Biochemist: What surface does this nanobody cover on its target, a plasmid stabilization system protein?

Target sequence: MIKYQIVADPRVANDLKEARDFLTSRRKGYGSKFLKEYKALLKTLQSNPEFQLRYKNIHCLPLKTFRYMVHFTVDIPNKTVHIYAVLSTHQNPNKHWL

Starting nanobody: QVQLQESGGGLVQAGGSLRLSCAASGTTISDLWMGWYRQAPGKERELVAGIYNDGGTNYADSVKSRFTISRDNAKNTVYLQMNSLKPEDTAVYYCAAFDFSKPGKMYWGQGTQVTVSS

Predicted structure:
């Protein structure tokens, strides 16, 4: 089984922090559940042996519970998944949602 | 095995409408996230619309208010109603399904061409 590396764009750290802080402000524990779902999706992207044949273009996949999408590309020659954004798709979120 | 079959694409004049259908077989869609992606020549594939199993929806900003995703679980089918079409909506549209209970399993249709003329 080929395991791809994950490389996140520096902006993704901010995306994750904003989502975590927003969700924690809504309900205790939601921020950590969000991060758990994000990490589970990353493991999925790393471990799919057919991934390079089916996901070679820019892709956007949903988280299970929270209405966030993970945006990524696949670099097949270097066996790397590049995460470039983690965004809510229901609004033009700003910090007022907090 | 899960199969997704798109239909309803074609050539349409700008300002017109099309309704895409995606019929699923080999599974029931009632527990799945379903989505429509599109890919124009020379561009990356992008998510257009998604619908969760509980009916919650999301849309790309470029299609918001013009496109509507819906599901009919009894017919095992997902739809994309596309109104006020623009030439920049020209693309191959792909139906997709994501099964959260099977990590990393995403299913794709073969695509249907939508061409919007000026």
């Amino acid at each position: 089984m080929i395991k791809y590396q994950i490389v996140a764009d520096p902006r993704v750290a901010n995306d994750l922090k904003e989502a975590r802080d927003f969700l924690t402000s809504r309900r205790k524990g939601y921020g950590s559940k969000f991060l758990k779902e994000y990490k589970a999706l990353l493991k999925t992207l790393q471990s799919n042996p057919e991934f390079q044949l089916r996901y070679k273009n820019i892709h956007c996949l949903p988280l299970k519970t929270f209405r966030y999408m993970v945006h990524f590309t696949v670099d097949i020659p270097n066996k790397t998944v590049h995460i470039y954004a983690v965004l809510s798709t229901h609004q033009n979120p700003n910090k007022h949602w907090l | 095995q899960v199969q997704l079959q798109e239909s309803g694409g074609g050539l349409v004049q700008a300002g017109g409408s099309l309704r895409l259908s995606c019929a699923a077989s080999g599974t029931t869609i009632s527990d799945l996230w379903m989505g429509w992606y599109r890919q124009a020549p020379g561009k990356e594939r992008e998510l257009v619309a998604g619908i969760y199993n509980d009916g919650g929806t999301n849309y790309a900003d470029s299609v918001k208010s013009r496109f509507t995703i819906s599901r009919d679980n009894a017919k095992n089918t997902v739809y994309l109603q596309m109104n006020s079409l623009k030439p920049e909506d020209t693309a191959v549209y792909y139906c997709a399904a994501f099964d959260f209970s099977k990590p990393g399993k995403m299913y794709w249709g073969q695509g249907t061409q939508v061409t919007v003329s000026s």

Structural biologist: A patch of strands and loops, edged by helix. All structures and binding effects here are predictions, not laboratory measurements. Numbering runs sequentially along each chain, without an antibody scheme.

Biochemist: Take threonine 57 to glycine, in the binder's CDR2, where the threonine makes no steady target contact. How would you characterise the effect?

Structural biologist: Predicted binding improves. Glycine makes no steady contact either, though the backbone of binder Gly104 gains a hydrogen bond to target Thr44. The local contacts don't explain the gain. This mutant becomes the template, the best design so far, on which further replacements are made.

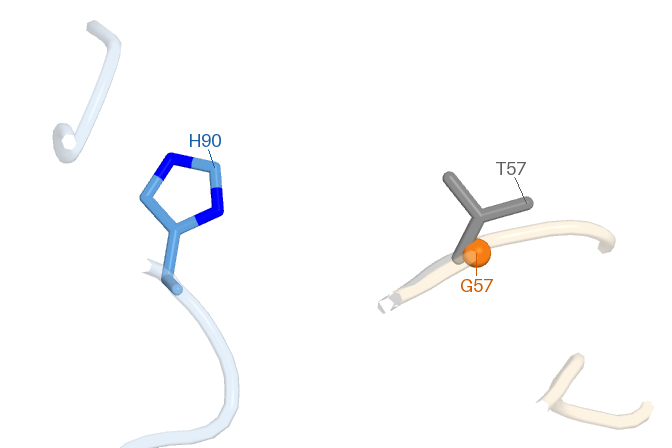
Threonine 57 to glycine near target His90, with the old side chain gray, the new one orange and target residues blue. In every panel, a dashed line is a polar contact in that particular model; only those that persist from model to model count as bonds in the text.

Biochemist: Is phenylalanine 100 to isoleucine positive, negative or null? This CDR3 ring rests against target Pro62, Leu63 and Lys64.

Structural biologist: Strongly negative, as modelled. No reliable binding arrangement emerges, perhaps because a branched chain cannot reproduce the ring's broad, flat face.

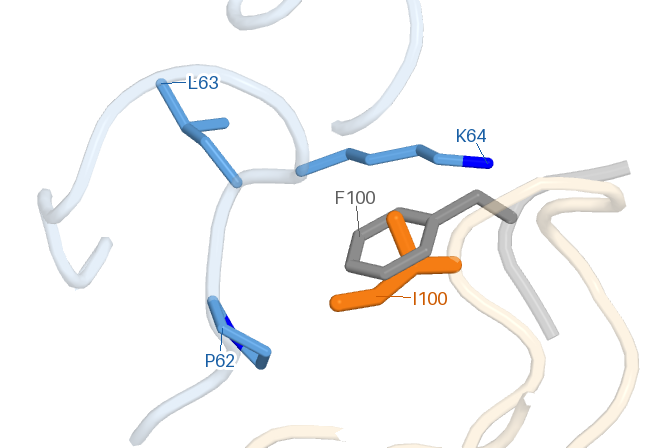
Phenylalanine 100 to isoleucine, with target Pro62, Leu63 and Lys64.

Biochemist: In CDR2, Tyr52 hydrogen-bonds to the backbone of target Leu63 and leans on Arg67. Does tyrosine 52 to leucine leave binding intact?

Structural biologist: It changes predicted binding, much for the worse, and the binder's placement becomes uncertain. Leucine has neither an aromatic ring nor a side-chain hydrogen-bond donor, and both may matter.

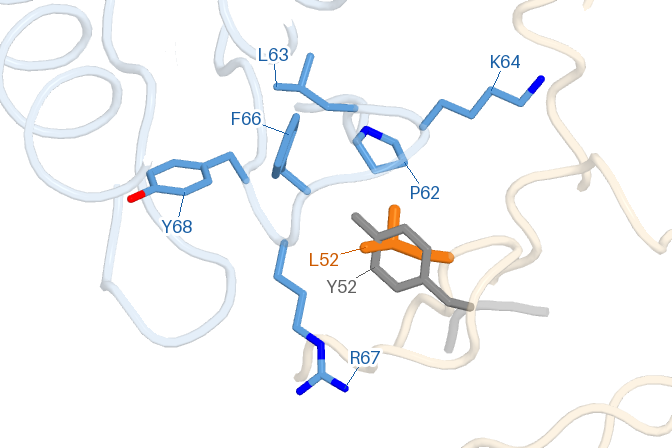
Tyrosine 52 to leucine, with target Leu63 and Arg67.

Biochemist: Asn58, also in CDR2, sits against target Thr89. Does asparagine 58 to phenylalanine make a better or worse binder?

Structural biologist: A worse one, by prediction, with no dependable docking. The ring may be too bulky for that spot.

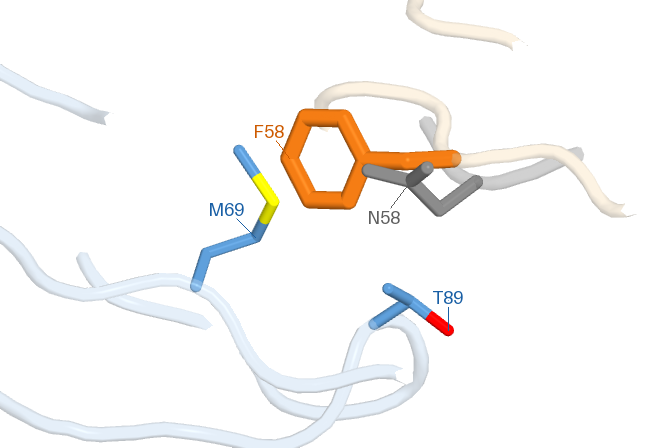
Asparagine 58 to phenylalanine, with target Met69 and Thr89.

Biochemist: How does tyrosine 52 to serine compare with the template, whose tyrosine meets target Leu63 and Arg67?

Structural biologist: Its computed affinity falls far short, and the complex is again uncertain. Serine has a hydroxyl, but probably lacks the reach and packing surface.

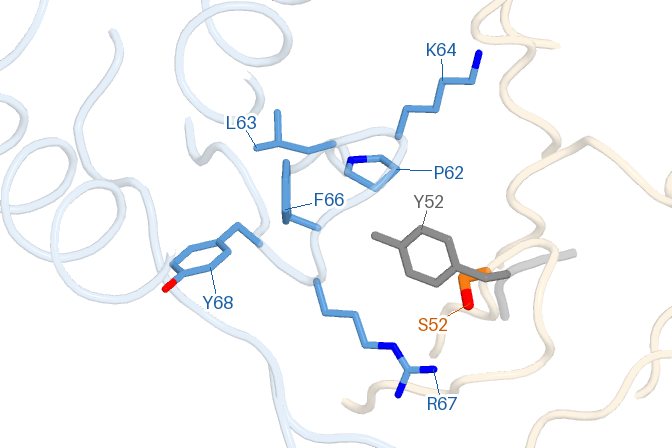
Tyrosine 52 to serine, with target Leu63 and Arg67.

Biochemist: Does phenylalanine 100 to leucine compromise binding, at the contact with target Pro62, Leu63 and Lys64?

Structural biologist: Yes, severely, in the prediction, which finds no convincing fit. Hydrophobicity alone seems insufficient here.

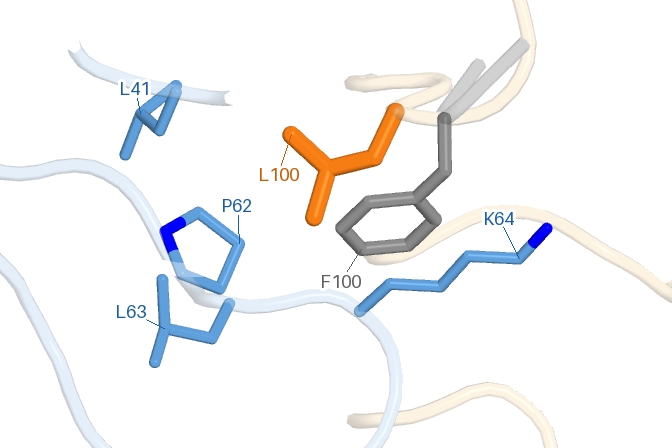
Phenylalanine 100 to leucine, with target Pro62, Leu63 and Lys64.

Biochemist: Asp54 in CDR2 forms a salt bridge with target Arg67. What is the effect of aspartate 54 to threonine?

Structural biologist: Predicted binding suffers badly, and the binder cannot be placed with confidence. Threonine's branched shape may suit this loop poorly, but there are no reliable contacts to settle the cause.

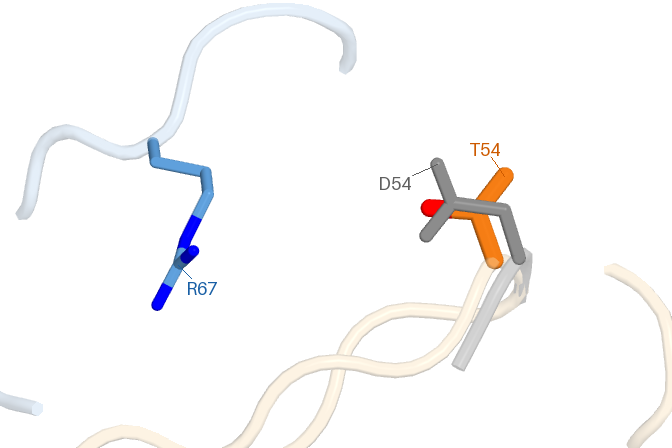
Aspartate 54 to threonine, with target Arg67.

Biochemist: Met106 in CDR3 touches target Phe51 and Leu61. Is methionine 106 to phenylalanine positive, negative or null?

Structural biologist: Positive, as computed. The ring nestles against target Tyr55, Ile58 and Leu61, while binder Phe98 gains contact with that leucine and binder Trp108 with target Asn57. A rigid ring probably fills this hydrophobic patch better. This mutant is the new template.

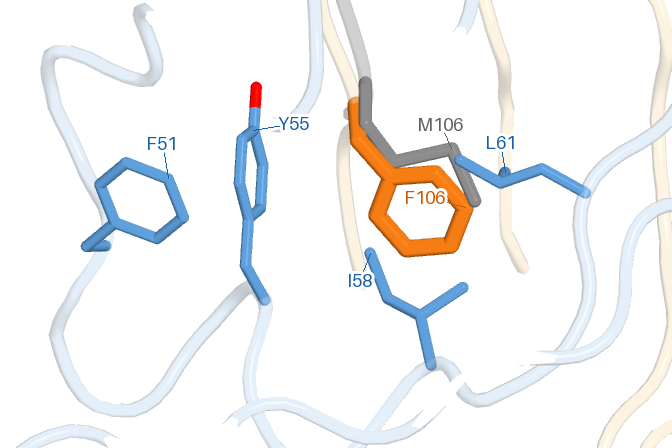
Methionine 106 to phenylalanine, with target Phe51, Tyr55, Ile58 and Leu61.

Biochemist: Binder Tyr52 now hydrogen-bonds to the target backbone at Leu63 and Phe66, and touches Lys64 and Arg67. Should I expect tyrosine 52 to tryptophan to change binding?

Structural biologist: Yes, much for the better, in the model. Tryptophan keeps the Leu63 bond and spreads over target Pro62, Arg67, Met69 and Thr89. Binder Tyr37 loses its contacts with target Ile58 and Cys60, and binder Leu47 leaves Cys60, but the broader ring apparently more than compensates. This becomes the template.

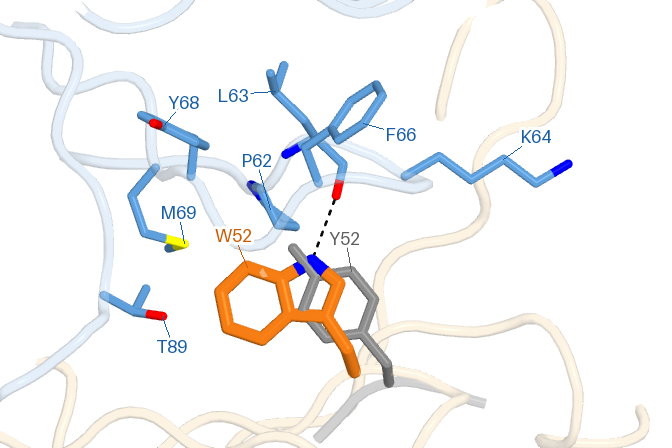
Tyrosine 52 to tryptophan, with target Pro62, Leu63, Met69 and Thr89.

Biochemist: Does phenylalanine 106 to aspartate, against target Tyr55, Ile58 and Leu61, give a better or worse binder?

Structural biologist: A far worse one, by prediction. Aspartate gains a salt bridge with target Arg54 and a hydrogen bond to Tyr55, but leaves Ile58 and Leu61. Binder Phe98 and Gly104 also let go of target Leu41 and Thr44, respectively. The polar bonds probably cannot repay the lost hydrophobic packing.

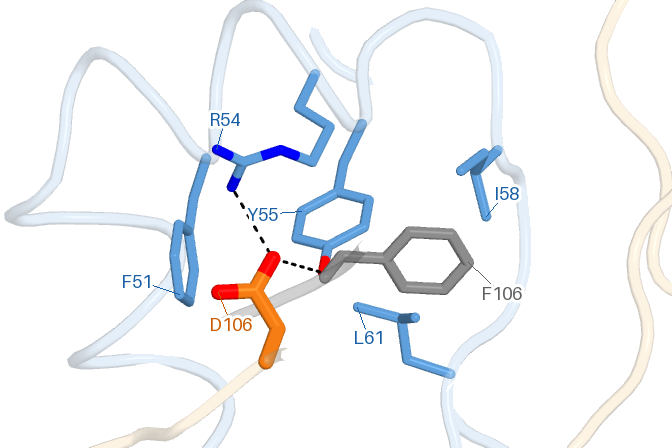
Phenylalanine 106 to aspartate, with target Arg54, Tyr55, Ile58 and Leu61.

Biochemist: How does phenylalanine 100 to aspartate compare, where the template's ring covers target Pro62, Leu63 and Lys64?

Structural biologist: Its modelled affinity is far lower. Aspartate only grazes Lys64, forming no salt bridge. Binder Gly104 gains a backbone hydrogen bond to target Asn48, but the missing ring seems to matter more.

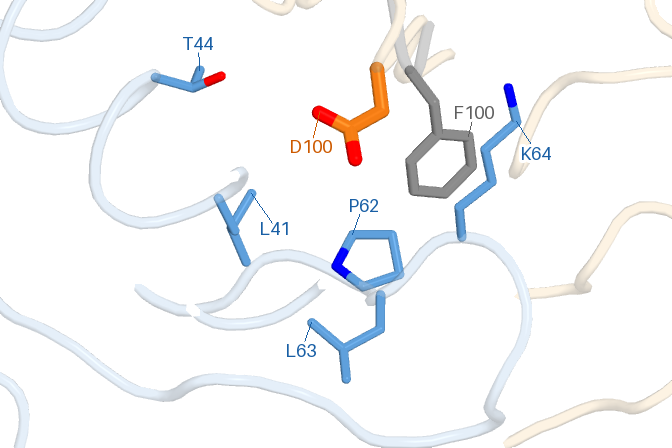
Phenylalanine 100 to aspartate, with target Pro62, Leu63 and Lys64.

Biochemist: Lys105 in CDR3 just brushes target Tyr55. Does lysine 105 to glutamate compromise binding?

Structural biologist: Yes, predicted binding weakens, even though glutamate forms a salt bridge with target Arg54. The contacts don't account for the decline.

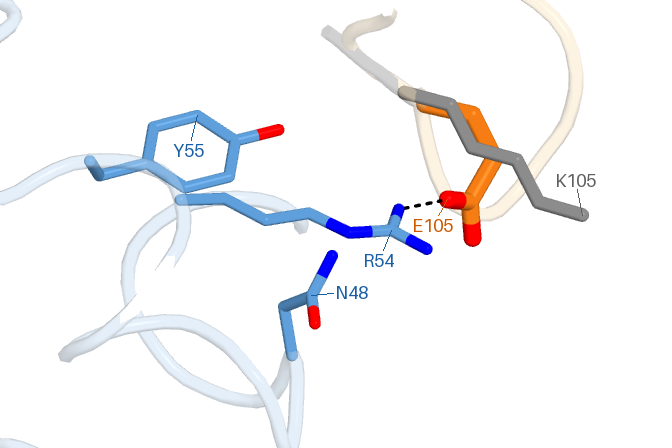
Lysine 105 to glutamate, with target Arg54 and Tyr55.

Biochemist: Characterise glycine 104 to asparagine, in CDR3, where the glycine's backbone hydrogen-bonds to target Thr44.

Structural biologist: Computed binding suffers. Asparagine touches and hydrogen-bonds to Thr44, and binder Leu47 regains target Cys60. Still, a side chain may crowd the target's helix or disfavor a loop shape that glycine allows.

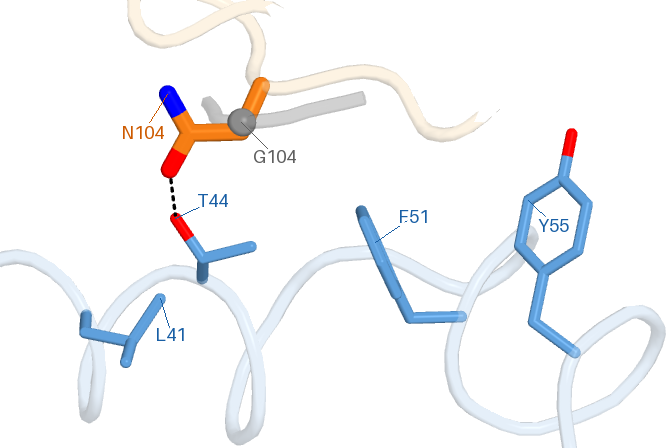
Glycine 104 to asparagine, with target Thr44.

Biochemist: Binder Trp52 spans target Pro62, Arg67, Met69 and Thr89, and bonds to Leu63. Is tryptophan 52 to methionine positive, negative or null?

Structural biologist: Strongly negative, in the prediction. Methionine only skims target Pro62, Leu63, Lys64 and Arg67, and the hydrogen bond is gone. Like leucine and serine, it suggests this site needs an aromatic ring bearing a donor.

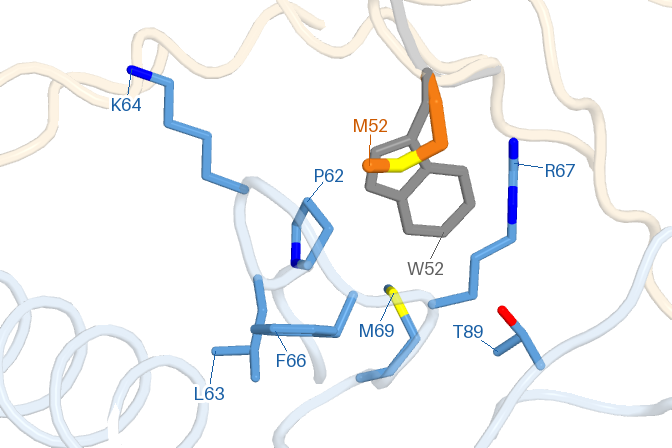
Tryptophan 52 to methionine, with target Pro62, Leu63, Arg67, Met69 and Thr89.

Biochemist: Does aspartate 54 to serine, at the salt bridge with target Arg67, leave binding intact or change it?

Structural biologist: It leaves predicted binding about the same, and the template keeps aspartate. Serine hydrogen-bonds to Arg67, so the charge appears dispensable. Threonine's poor showing may reflect its extra methyl group, although that replacement was made on an earlier template.

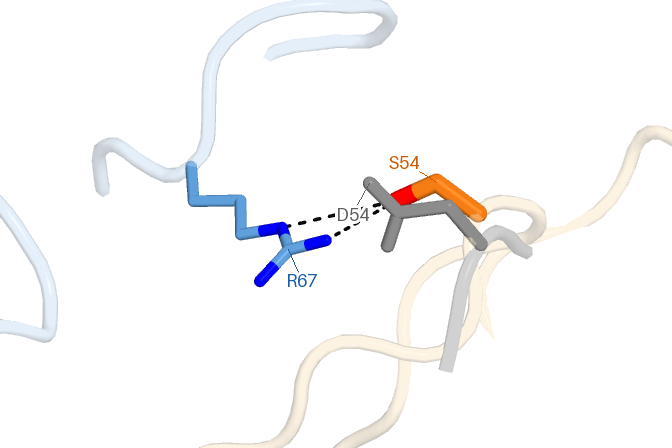
Aspartate 54 to serine, with target Arg67.

Biochemist: Does glycine 104 to leucine, at the backbone bond to target Thr44, make a better or worse binder?

Structural biologist: A much worse one, as modelled. Leucine presses against target Thr44 and Phe51, and the binder shifts. Its Trp52 loses target Thr89, and its Phe98 loses target Leu41. The added bulk probably pushes the interface out of register.

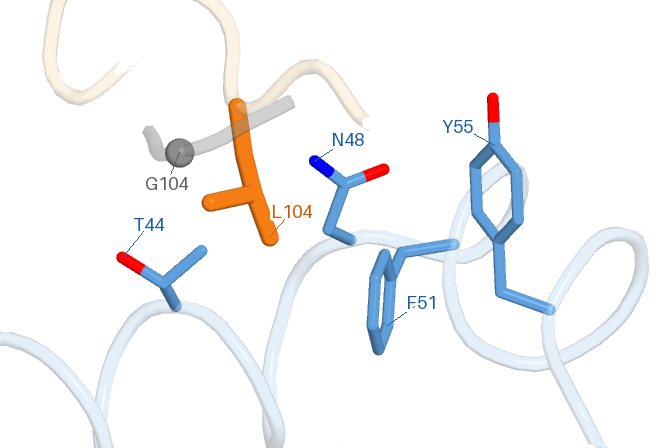
Glycine 104 to leucine, with target Thr44 and Phe51.

Biochemist: How does phenylalanine 106 to glutamate compare with the template, whose ring lies on target Tyr55, Ile58 and Leu61?

Structural biologist: It falls short in predicted affinity. Glutamate touches target Phe51 and forms a salt bridge with Arg54. The binder moves: its Asp99 pairs with target Lys64, but its Phe100 leaves target Pro62 and Leu63. Again, new charge pairs seem a poor exchange for hydrophobic packing.

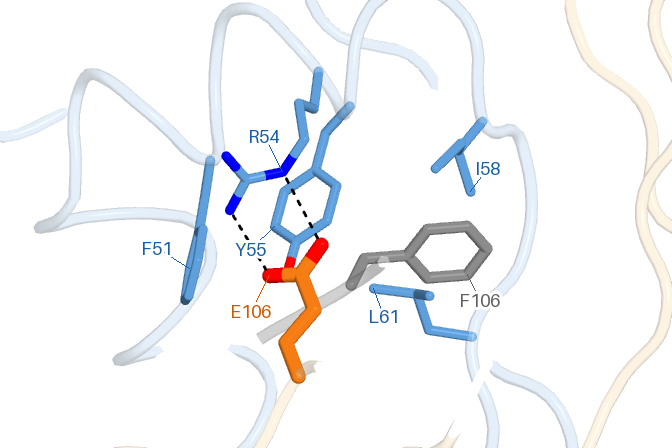
Phenylalanine 106 to glutamate, with target Phe51, Arg54, Tyr55, Ile58 and Leu61.

Biochemist: Which design comes out best overall?

Structural biologist: The one combining threonine 57 to glycine, methionine 106 to phenylalanine and tyrosine 52 to tryptophan. It is predicted to bind far better than the starting nanobody, with a confidently modelled interface.

Final sequence: QVQLQESGGGLVQAGGSLRLSCAASGTTISDLWMGWYRQAPGKERELVAGIWNDGGGNYADSVKSRFTISRDNAKNTVYLQMNSLKPEDTAVYYCAAFDFSKPGKFYWGQGTQVTVSS

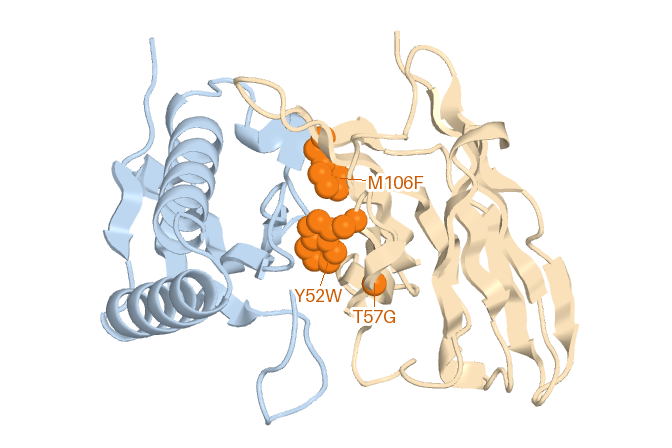
The whole final complex, with the target pale blue, the binder pale orange and side chains that differ from the start as orange spheres.

Biochemist: So what does this target want from a binder?

Structural biologist: The predictions favor aromatic rings around the target's Leu61, Pro62 and Leu63. Binder position 52 does best with tryptophan, which combines broad packing with a hydrogen bond to the target backbone. Phenylalanine suits both 100, over the target's Pro62 loop, and 106, against its Tyr55, Ile58 and Leu61. Binder Trp33 and Phe98 also pack on Pro62, though neither is varied here.

Elsewhere on the binder, they favor glycine at 57 and 104, and aspartate or serine at 54, facing target Arg67. Avoid nonaromatic replacements at 52 and 100, threonine at 54, phenylalanine at 58 and added bulk at 104. Avoid acidic residues at 105 and 106 too: each forms a salt bridge with target Arg54, yet each lowers predicted affinity.